# Designing a binder for Phosphoribosyl-ATP pyrophosphatase: worked questions

## The starting design

The target is Phosphoribosyl-ATP pyrophosphatase from Pseudomonadota, an enzyme of histidine biosynthesis; the chain shown may be one domain of it. All structures here are computed models, and every rise, fall or lack of change reported below is likewise a calculation, not a measurement.

Target sequence: MKPPSGQDIFAVLDRALAERSQADAAKSYTASLYAGGTEKICAKISEEADEVVEAAAENDDNHVVHEIADLWFHCMVLLQSRGLNAQAVQDELARRFGVSGHDEKAARHGGGESRHD

Starting binder sequence: SEEAKRARRASIAEARELRRALDEIIRSGVPEQLRRIAKRLHRKLRKIAEGLEELSDGAEMDGMAYLRIDVAFNREAVEKALREFEEWKRRQ

In silico complex, binder last:
């Protein structure tokens, strides 16, 4: 088994977040987010997005990274609450930028135009 | 566990203590950038403490880990802001 890498952290987090979806809301922060539902999770996403914007105005790159990590974490909680995961977002980005492993490569070479979904 | 109960209470108390230190910076007429940073940290620590307070005394260490790591990260940021505050005071 290959050890985790930076790409693998999303897979690790997806598994951890899925496991915590069954935990007691009074005993786990992540479970309390699931129990609060879409409204609570989205409120945290909005808050963290504002924190990212404020951190970007600061002269401290560690704060920017920290707030983006907080935003991504809560977005991943939203995904899990909907039966999705980070792979779904990666697949959508790949579709938009032509890195999908499916049908996009074949169409790209047929007329000299790149296909971009 | 009794360890988890103490840890939860300690983290809440730490967040409260850090916020009091930030209040001093905010009140002191410091440069706008330092005041903005202090206000942001104060708000962040308040929300972390609220998350910890919503958990029961039955919460275990792994259920609090995200929030407790977040307190520790923000403590480092507060310590940096306090060093800047002390330096600013010396220049007054």
């Amino acid at each position: 088994m290959k050890p985790p890498s930076g790409q693998d952290i999303f897979a690790v987090l997806d598994r951890a977040l899925a496991e915590r979806s069954q935990a007691d809301a009074a005993k786990s922060y992540t479970a309390s987010l699931y129990a609060g539902g879409t409204e609570k999770i989205c409120a945290k996403i909005s808050e963290e997005a504002d924190e990212v914007v404020e951190a970007a105005a600061e002269n401290d790159d560690n704060h920017v990274v920290h707030e983006i990590a907080d935003l991504w974490f809560h977005c991943m909680v939203l995904l899990q609450s909907r039966g999705l995961n980070a792979q779904a977002v990666q697949d959508e980005l790949a579709r938009r930028f032509g890195v999908s492993g499916h049908d996009e490569k074949a169409a790209r070479h047929g007329g000299g135009e790149s296909r971009h979904d | 566990s009794e360890e988890a109960k103490r840890a939860r209470r300690a983290s809440i108390a730490e967040a409260r203590e850090l916020r009091r230190a930030l209040d001093e910076i905010i009140r002191s007429g410091v440069p706008e950038q330092l005041r903005r940073i202090a206000k942001r940290l104060h708000r962040k620590l308040r929300k972390i403490a609220e998350g910890l307070e919503e958990l029961s005394d039955g919460a275990e260490m792994d259920g609090m880990a995200y929030l407790r790591i977040d307190v520790a990260f923000n403590r480092e940021a507060v310590e940096k802001a306090l060093r800047e505050f002390e330096e600013w005071k010396r220049r007054q």

The binder is a 92-residue minibinder that meets the target mainly through its second and third helices and the loop between them. On helix 2, Arg40, Arg43, Lys44 and Lys47 face a target surface rich in glutamate, including Glu47, Glu48, Glu54, Glu58 and Glu67. In the loop, Ser56 hydrogen-bonds to the target's Ala26. On helix 3, Gly63 makes a backbone hydrogen bond with the target's Tyr29, Tyr66 and Leu67 pack against that same tyrosine, and Phe73 rests on the target's His66.

Each variant below is compared with the incumbent, the best design so far.

## 1. p.Lys47Arg with p.Gly51Asp

Which direction does the predicted affinity for the target move with p.Lys47Arg and p.Gly51Asp, both on helix 2?

Result: Upward, in the prediction. Lys47 already pairs with the target's Glu47; Arg47 keeps that salt bridge and adds one to Glu51. Gly51 touches nothing steadily, whereas Asp51 packs on the target's Tyr29 and pairs with its Lys44. The likely reason is added charge pairing, though the two shares cannot be separated. Both substitutions carry forward.

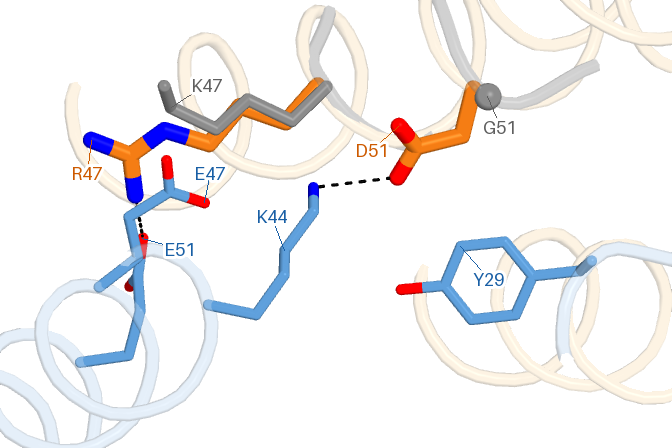
Close-up of p.Lys47Arg and p.Gly51Asp, with the old side chains gray, the new ones orange, and the target's Tyr29, Lys44, Glu47 and Glu51 blue. In every panel, a dashed line is a polar contact in that particular model; the text follows the consensus of the predictions, so the two can differ.

## 2. p.Asp70Asn

Answer with up, down, or flat: how is the p.Asp70Asn variant, changed on helix 3, predicted to affect binding?

Result: Up. The binder's Asp70 hydrogen-bonds to the target's His66 but sits near the target's own Asp70, a like charge. Asn70 loses the hydrogen bond and only grazes the target's Asp70. Relief of the repulsion probably outweighs the loss. Elsewhere, the binder's Gln33 gains a hydrogen bond to the backbone of the target's Ala57. Asn70 joins the incumbent.

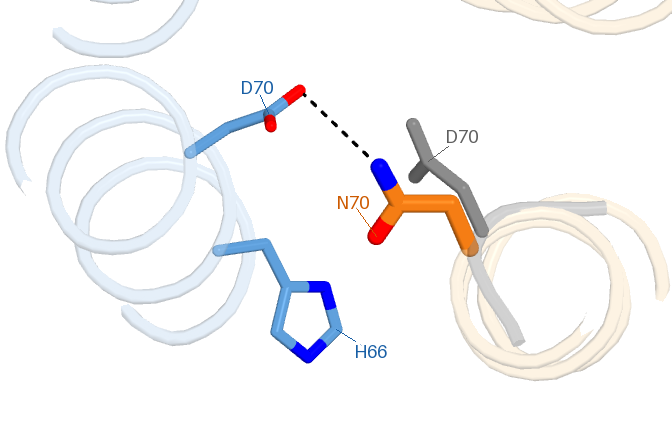
Close-up of p.Asp70Asn with the target's His66 and Asp70.

## 3. p.Gly63Glu

Is the p.Gly63Glu variant, changed on helix 3, predicted to be a stronger binder than the incumbent?

Result: No, far weaker by prediction. Gly63 shares a backbone hydrogen bond with the target's Tyr29. Glu63 loses it and packs on the target's Lys27 and Ser28 instead. Nearness to a lysine does not rescue the acid, which suggests that the spot has little tolerance for a side chain. Gly63 stays.

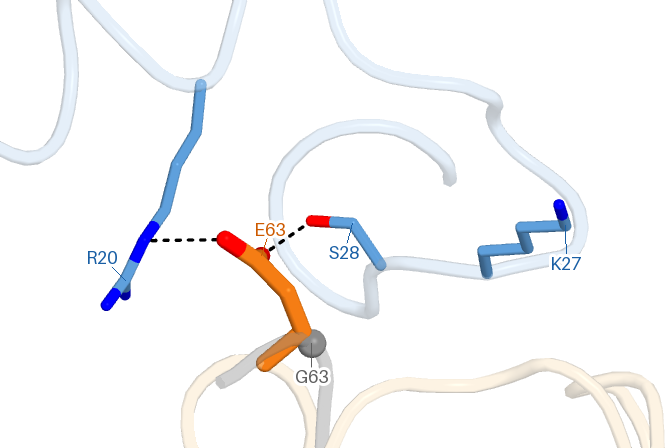
Close-up of p.Gly63Glu with the target's Arg20, Lys27 and Ser28.

## 4. p.Arg36Glu

Which direction does the predicted affinity for the target move with p.Arg36Glu, on helix 2?

Result: Downward, by a large margin in the prediction. Neither Arg36 nor Glu36 has a steady contact with the target, so the contacts at this position explain nothing directly. Nearby, Gln33 loses its hydrogen bond, and Arg40 and Lys44 each lose some packing. One inference is that a negative charge is unwelcome on a helix facing so many target glutamates. Arg36 stays.

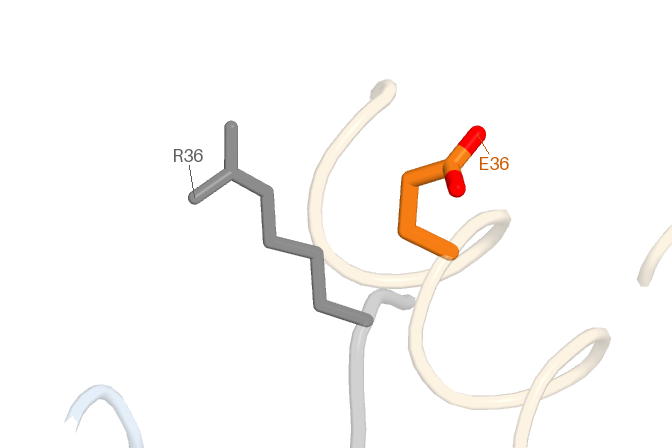
Close-up of p.Arg36Glu, with no target residue near enough to be drawn.

## 5. p.Asp51Gly with p.Glu60Lys

Answer with up, down, or flat: how is the variant with p.Asp51Gly on helix 2 and p.Glu60Lys in the loop predicted to affect binding?

Result: Down, and steeply, in the prediction. Gly51 gives up both the packing on the target's Tyr29 and the salt bridge to its Lys44. Glu60 only grazes the target's Lys27; Lys60 forms a backbone hydrogen bond with it, but brings a like charge. Each substitution removes an acid near a target lysine, a plausible cause, but their shares are unresolved. The incumbent keeps Asp51 and Glu60.

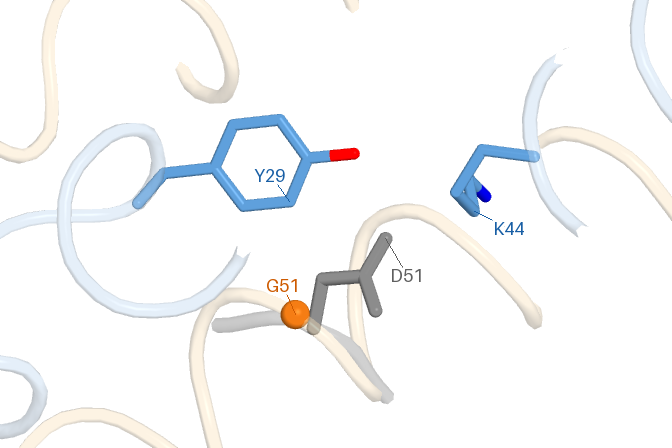
Close-up of p.Asp51Gly with the target's Tyr29 and Lys44.

## 6. p.Leu67Ala

Is the p.Leu67Ala variant, changed on helix 3, predicted to be a stronger binder than the incumbent?

Result: No, far weaker by prediction. Leu67 packs on the target's Tyr29. Ala67 is not placed reliably enough in the model to assign it any contact. Alanine is much smaller, so it probably leaves the tyrosine poorly covered. Leu67 stays.

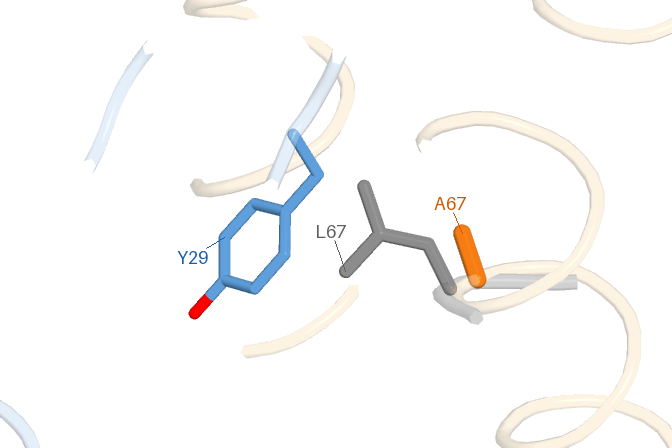
Close-up of p.Leu67Ala with the target's Tyr29.

## 7. p.Ser56Gly

Which direction does the predicted affinity for the target move with p.Ser56Gly, in the loop?

Result: Upward, in the prediction. This is surprising on local contacts alone: Ser56 packs on the target's Ala26 and hydrogen-bonds to it, while Gly56 has no steady contact. The neighbors change, however. Leu55 now packs on the target's Tyr29, and Ala59 and Glu60 form backbone hydrogen bonds with Ala26 and Lys27, although Ala59 no longer packs on Lys27. Glycine's flexibility may let the loop settle better. Gly56 joins the incumbent.

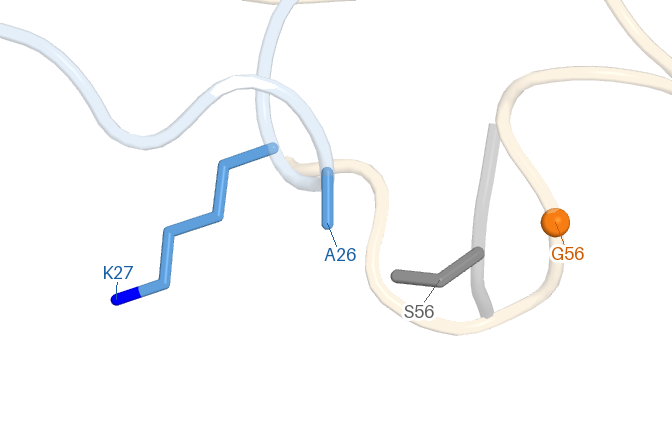
Close-up of p.Ser56Gly with the target's Ala26 and Lys27.

## 8. p.Arg47Asn with p.Leu55Asn

Answer with up, down, or flat: how is the variant with p.Arg47Asn and p.Leu55Asn, both on helix 2, predicted to affect binding?

Result: Down, and steeply, in the prediction. Arg47 packs on the target's Glu47 and pairs with Glu51, while Leu55 packs on Tyr29. Neither asparagine can be placed with confidence. The pair swaps a charge and a greasy side chain for two small polar ones, which probably suit neither the acids nor the tyrosine; which loss matters more is unknown. The incumbent is unchanged.

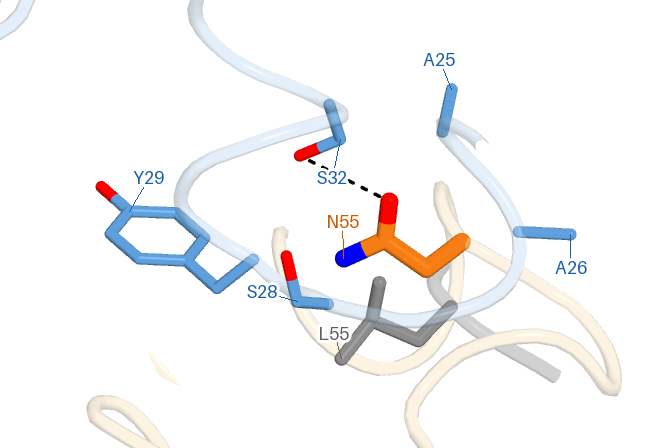
Close-up of p.Leu55Asn with the target's Ala25, Ala26, Ser28, Tyr29 and Ser32.

## 9. p.Gln33Asn

Is the p.Gln33Asn variant, changed on helix 2, predicted to be a stronger binder than the incumbent?

Result: No, about equivalent by prediction. Gln33 hydrogen-bonds to the backbone of the target's Ala57. The shorter Asn33 loses that bond and only skims Glu58 and Asn59, while the binder's Arg40 gains a hydrogen bond to the target's His63. The gain may offset the loss. Gln33 is retained.

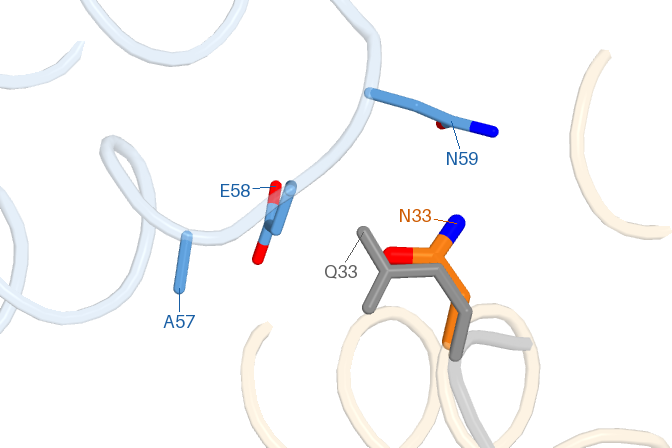
Close-up of p.Gln33Asn with the target's Ala57, Glu58 and Asn59.

## 10. p.Gln33Arg

Which direction does the predicted affinity for the target move with p.Gln33Arg, at the same position?

Result: Nowhere; it stays about level in the prediction. Arg33 trades the hydrogen bond to the backbone of the target's Ala57 for one to the backbone of Glu58, and Arg40 again gains its bond to His63. One polar contact replaces another, which fits a flat outcome. Gln33 is retained.

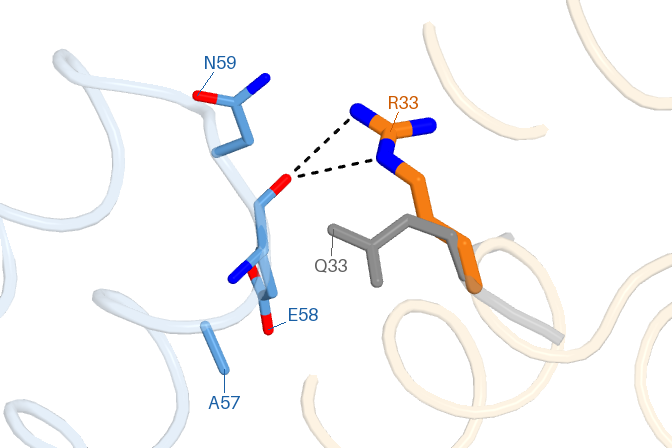
Close-up of p.Gln33Arg with the target's Ala57, Glu58 and Asn59.

## 11. p.Gln33Asn with p.Arg47Leu

Answer with up, down, or flat: how is the variant with p.Gln33Asn and p.Arg47Leu, both on helix 2, predicted to affect binding?

Result: Down, in the prediction. Asn33 now hydrogen-bonds to the target's Asn59 and packs on it. Leu47, by contrast, scarcely meets Glu47 and Glu51, where Arg47 had packing and a salt bridge. Since p.Gln33Asn alone is flat, suspicion falls on p.Arg47Leu: leucine has no charge to offer the glutamates. Neither substitution is kept.

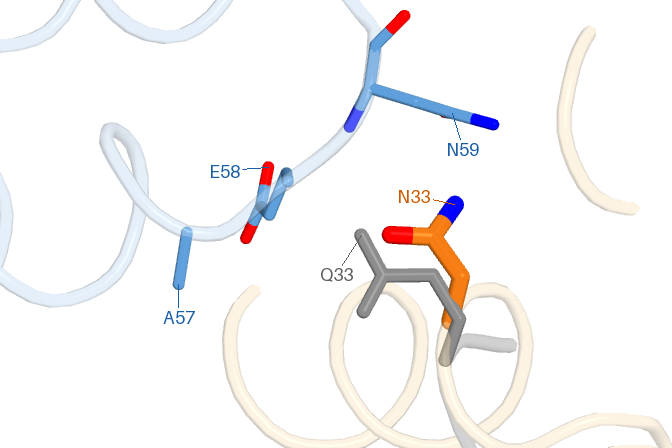
Close-up of p.Gln33Asn, from the variant that also carries p.Arg47Leu, with the target's Ala57, Glu58 and Asn59.

## 12. p.Glu54Arg with p.Tyr66Phe

Is the variant with p.Glu54Arg on helix 2 and p.Tyr66Phe on helix 3 predicted to be a stronger binder than the incumbent?

Result: No, weaker by prediction. Glu54 pairs with the target's Lys40; Arg54 has no steady contact and carries the same charge as that lysine. Phe66 still packs on Tyr29, Asp70 and Phe73 of the target, and adds His74, but without a hydroxyl it loses the hydrogen bond to Asp70. Lost polar pairing is the likely theme, with the blame unassigned. The incumbent stands.

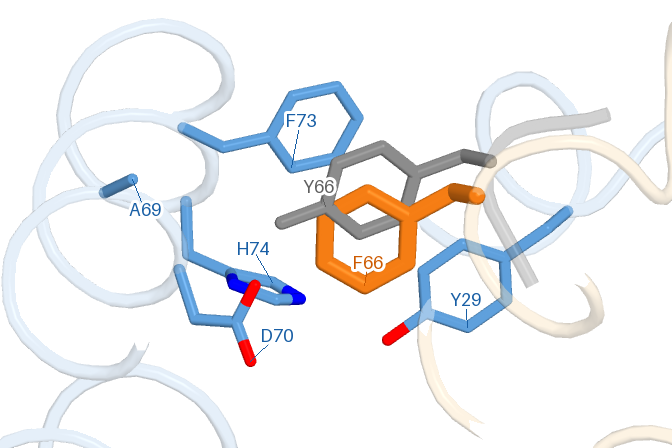
Close-up of p.Tyr66Phe with the target's Tyr29, Ala69, Asp70, Phe73 and His74.

## 13. p.Val71Leu with p.Asn74Ile

Which direction does the predicted affinity for the target move with p.Val71Leu and p.Asn74Ile, both on helix 3?

Result: Upward, in the prediction. The contacts explain little. Neither old residue touches the target steadily, nor does Leu71, and Ile74 merely brushes His66. Nearby, Asn70 now packs on the target's His66 and Phe73 on its Asn62, while Tyr66 loses packing on Asp70. Both substitutions carry forward.

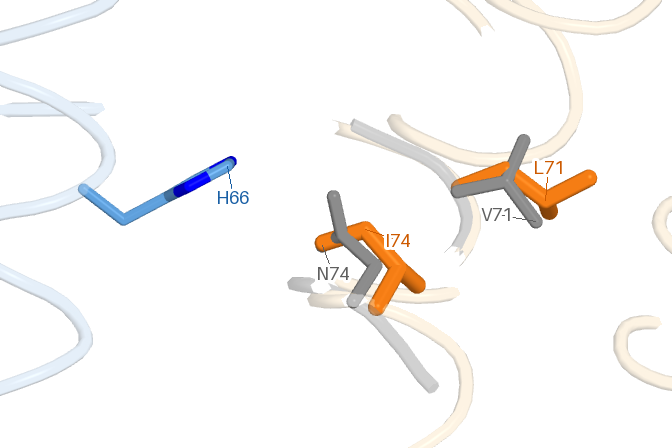
Close-up of p.Val71Leu and p.Asn74Ile with the target's His66.

## 14. p.Lys44Asn with p.Leu67Ile

Answer with up, down, or flat: how is the variant with p.Lys44Asn on helix 2 and p.Leu67Ile on helix 3 predicted to affect binding?

Result: Down, and steeply, in the prediction. Lys44 forms salt bridges with the target's Glu48, Glu67 and Asp70; uncharged Asn44 forms none. Ile67 still packs on Tyr29 as Leu67 did. The binder's Arg40 also loses its salt bridge to Glu51. The missing positive charge is the more visible loss, but the pair was not split. The incumbent stands.

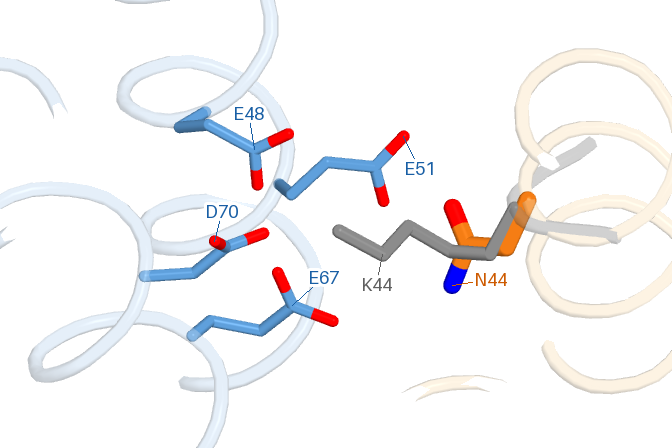
Close-up of p.Lys44Asn with the target's Glu48, Glu51, Glu67 and Asp70.

## 15. p.Gly63Leu

Is the p.Gly63Leu variant, changed on helix 3, predicted to be a stronger binder than the incumbent?

Result: No, far weaker by prediction. Leu63 keeps the backbone hydrogen bond with the target's Tyr29, adds another with Lys27, and packs on Ala26 and Ser28. Yet Asp51 loses its packing on Tyr29, and Leu55 its packing on Ser28. As with glutamate here, a side chain probably takes up room the interface needs. Gly63 stays.

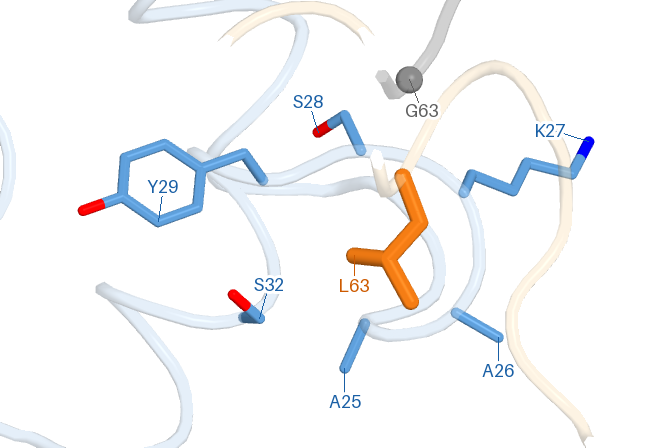
Close-up of p.Gly63Leu with the target's Ala25, Ala26, Lys27, Ser28, Tyr29 and Ser32.

## 16. p.Tyr66Phe with p.Phe73Arg

Which direction does the predicted affinity for the target move with p.Tyr66Phe and p.Phe73Arg, both on helix 3?

Result: Downward, in the prediction. Phe66 again loses the hydrogen bond to the target's Asp70 while keeping its packing on Tyr29 and Phe73. Arg73 holds on to His66 but drops the Asn62 and His63 contacts that Phe73 had. Losing a hydroxyl and an aromatic ring together is a reasonable explanation, without a way to divide it. The incumbent stands.

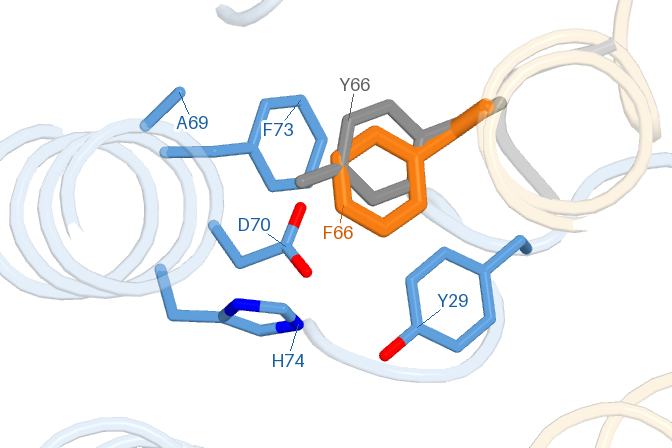
Close-up of p.Tyr66Phe, from the variant that also carries p.Phe73Arg, with the target's Tyr29, Ala69, Asp70, Phe73 and His74.

## 17. p.Lys44Pro with p.Asp51Ser

Answer with up, down, or flat: how is the variant with p.Lys44Pro and p.Asp51Ser, both on helix 2, predicted to affect binding?

Result: Down, and steeply, in the prediction. Pro44 has no steady contact, so all three of Lys44's salt bridges vanish. Ser51 still packs on the target's Tyr29 but cannot pair with its Lys44. Both changes remove useful charge, and proline also tends to disrupt helices; the shares remain unknown. The incumbent stands.

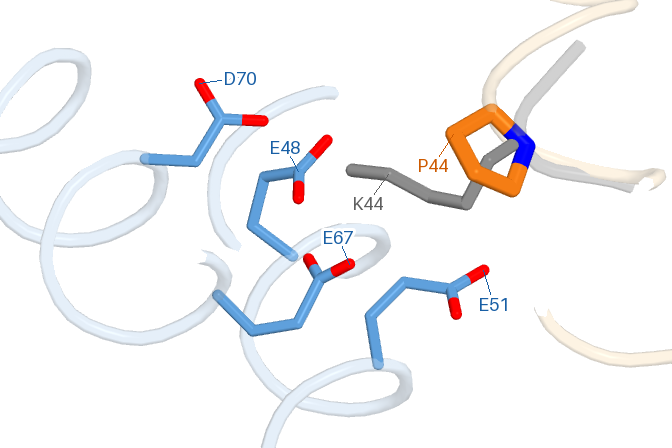
Close-up of p.Lys44Pro with the target's Glu48, Glu51, Glu67 and Asp70.

## The final design

The best design is the incumbent from variant 13. It carries p.Lys47Arg, p.Gly51Asp, p.Ser56Gly, p.Asp70Asn, p.Val71Leu and p.Asn74Ile, and is predicted to bind far more strongly than the start.

Final binder sequence: SEEAKRARRASIAEARELRRALDEIIRSGVPEQLRRIAKRLHRKLRRIAEDLEELGDGAEMDGMAYLRINLAFIREAVEKALREFEEWKRRQ

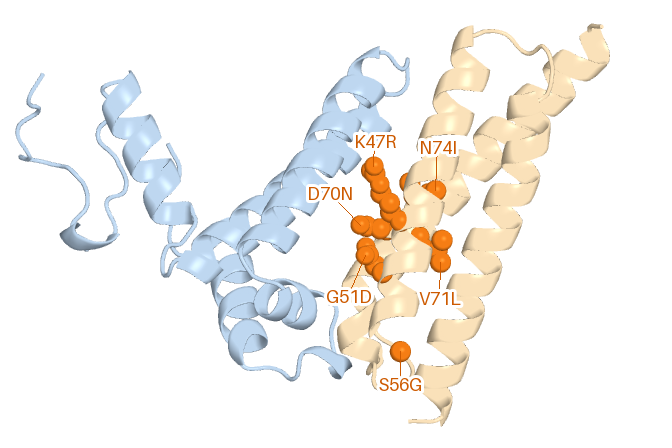
The whole final complex, with the target pale blue, the binder pale orange, and the side chains that differ from the start shown as orange spheres.

## What this target wants from a binder

The predictions favor a positively charged helix 2 against the target's glutamates. Arg40, Arg43, Lys44 and Arg47 carry this contact. Every replacement tried at 44 or 47 that removed the charge came out worse, though always alongside another substitution. Reversing the charge at Arg36 is costly even without a direct contact.

Acids belong where the target offers lysines: Asp51 toward Lys44, Glu54 toward Lys40, Glu60 toward Lys27. The evidence is suggestive, since each was replaced only in combination.

Around the target's Tyr29, the predictions favor greasy side chains at 55 and 67, with alanine too small at 67 and isoleucine there unresolved. Position 63 is best left as glycine, as both larger residues tried alone failed badly. Glycine also does well at 56.

Farther along helix 3, Tyr66 offers both a ring and a hydroxyl, and Phe73 an aromatic surface; their replacements fared worse, but only in pairs. At 70, neutral asparagine is preferred to an acid beside the target's Asp70. Position 33 is tolerant of polar change, and the benefit of Leu71 and Ile74 remains largely unexplained.

Above all, avoid like charges facing each other, lost charge opposite the glutamates, and bulk at position 63.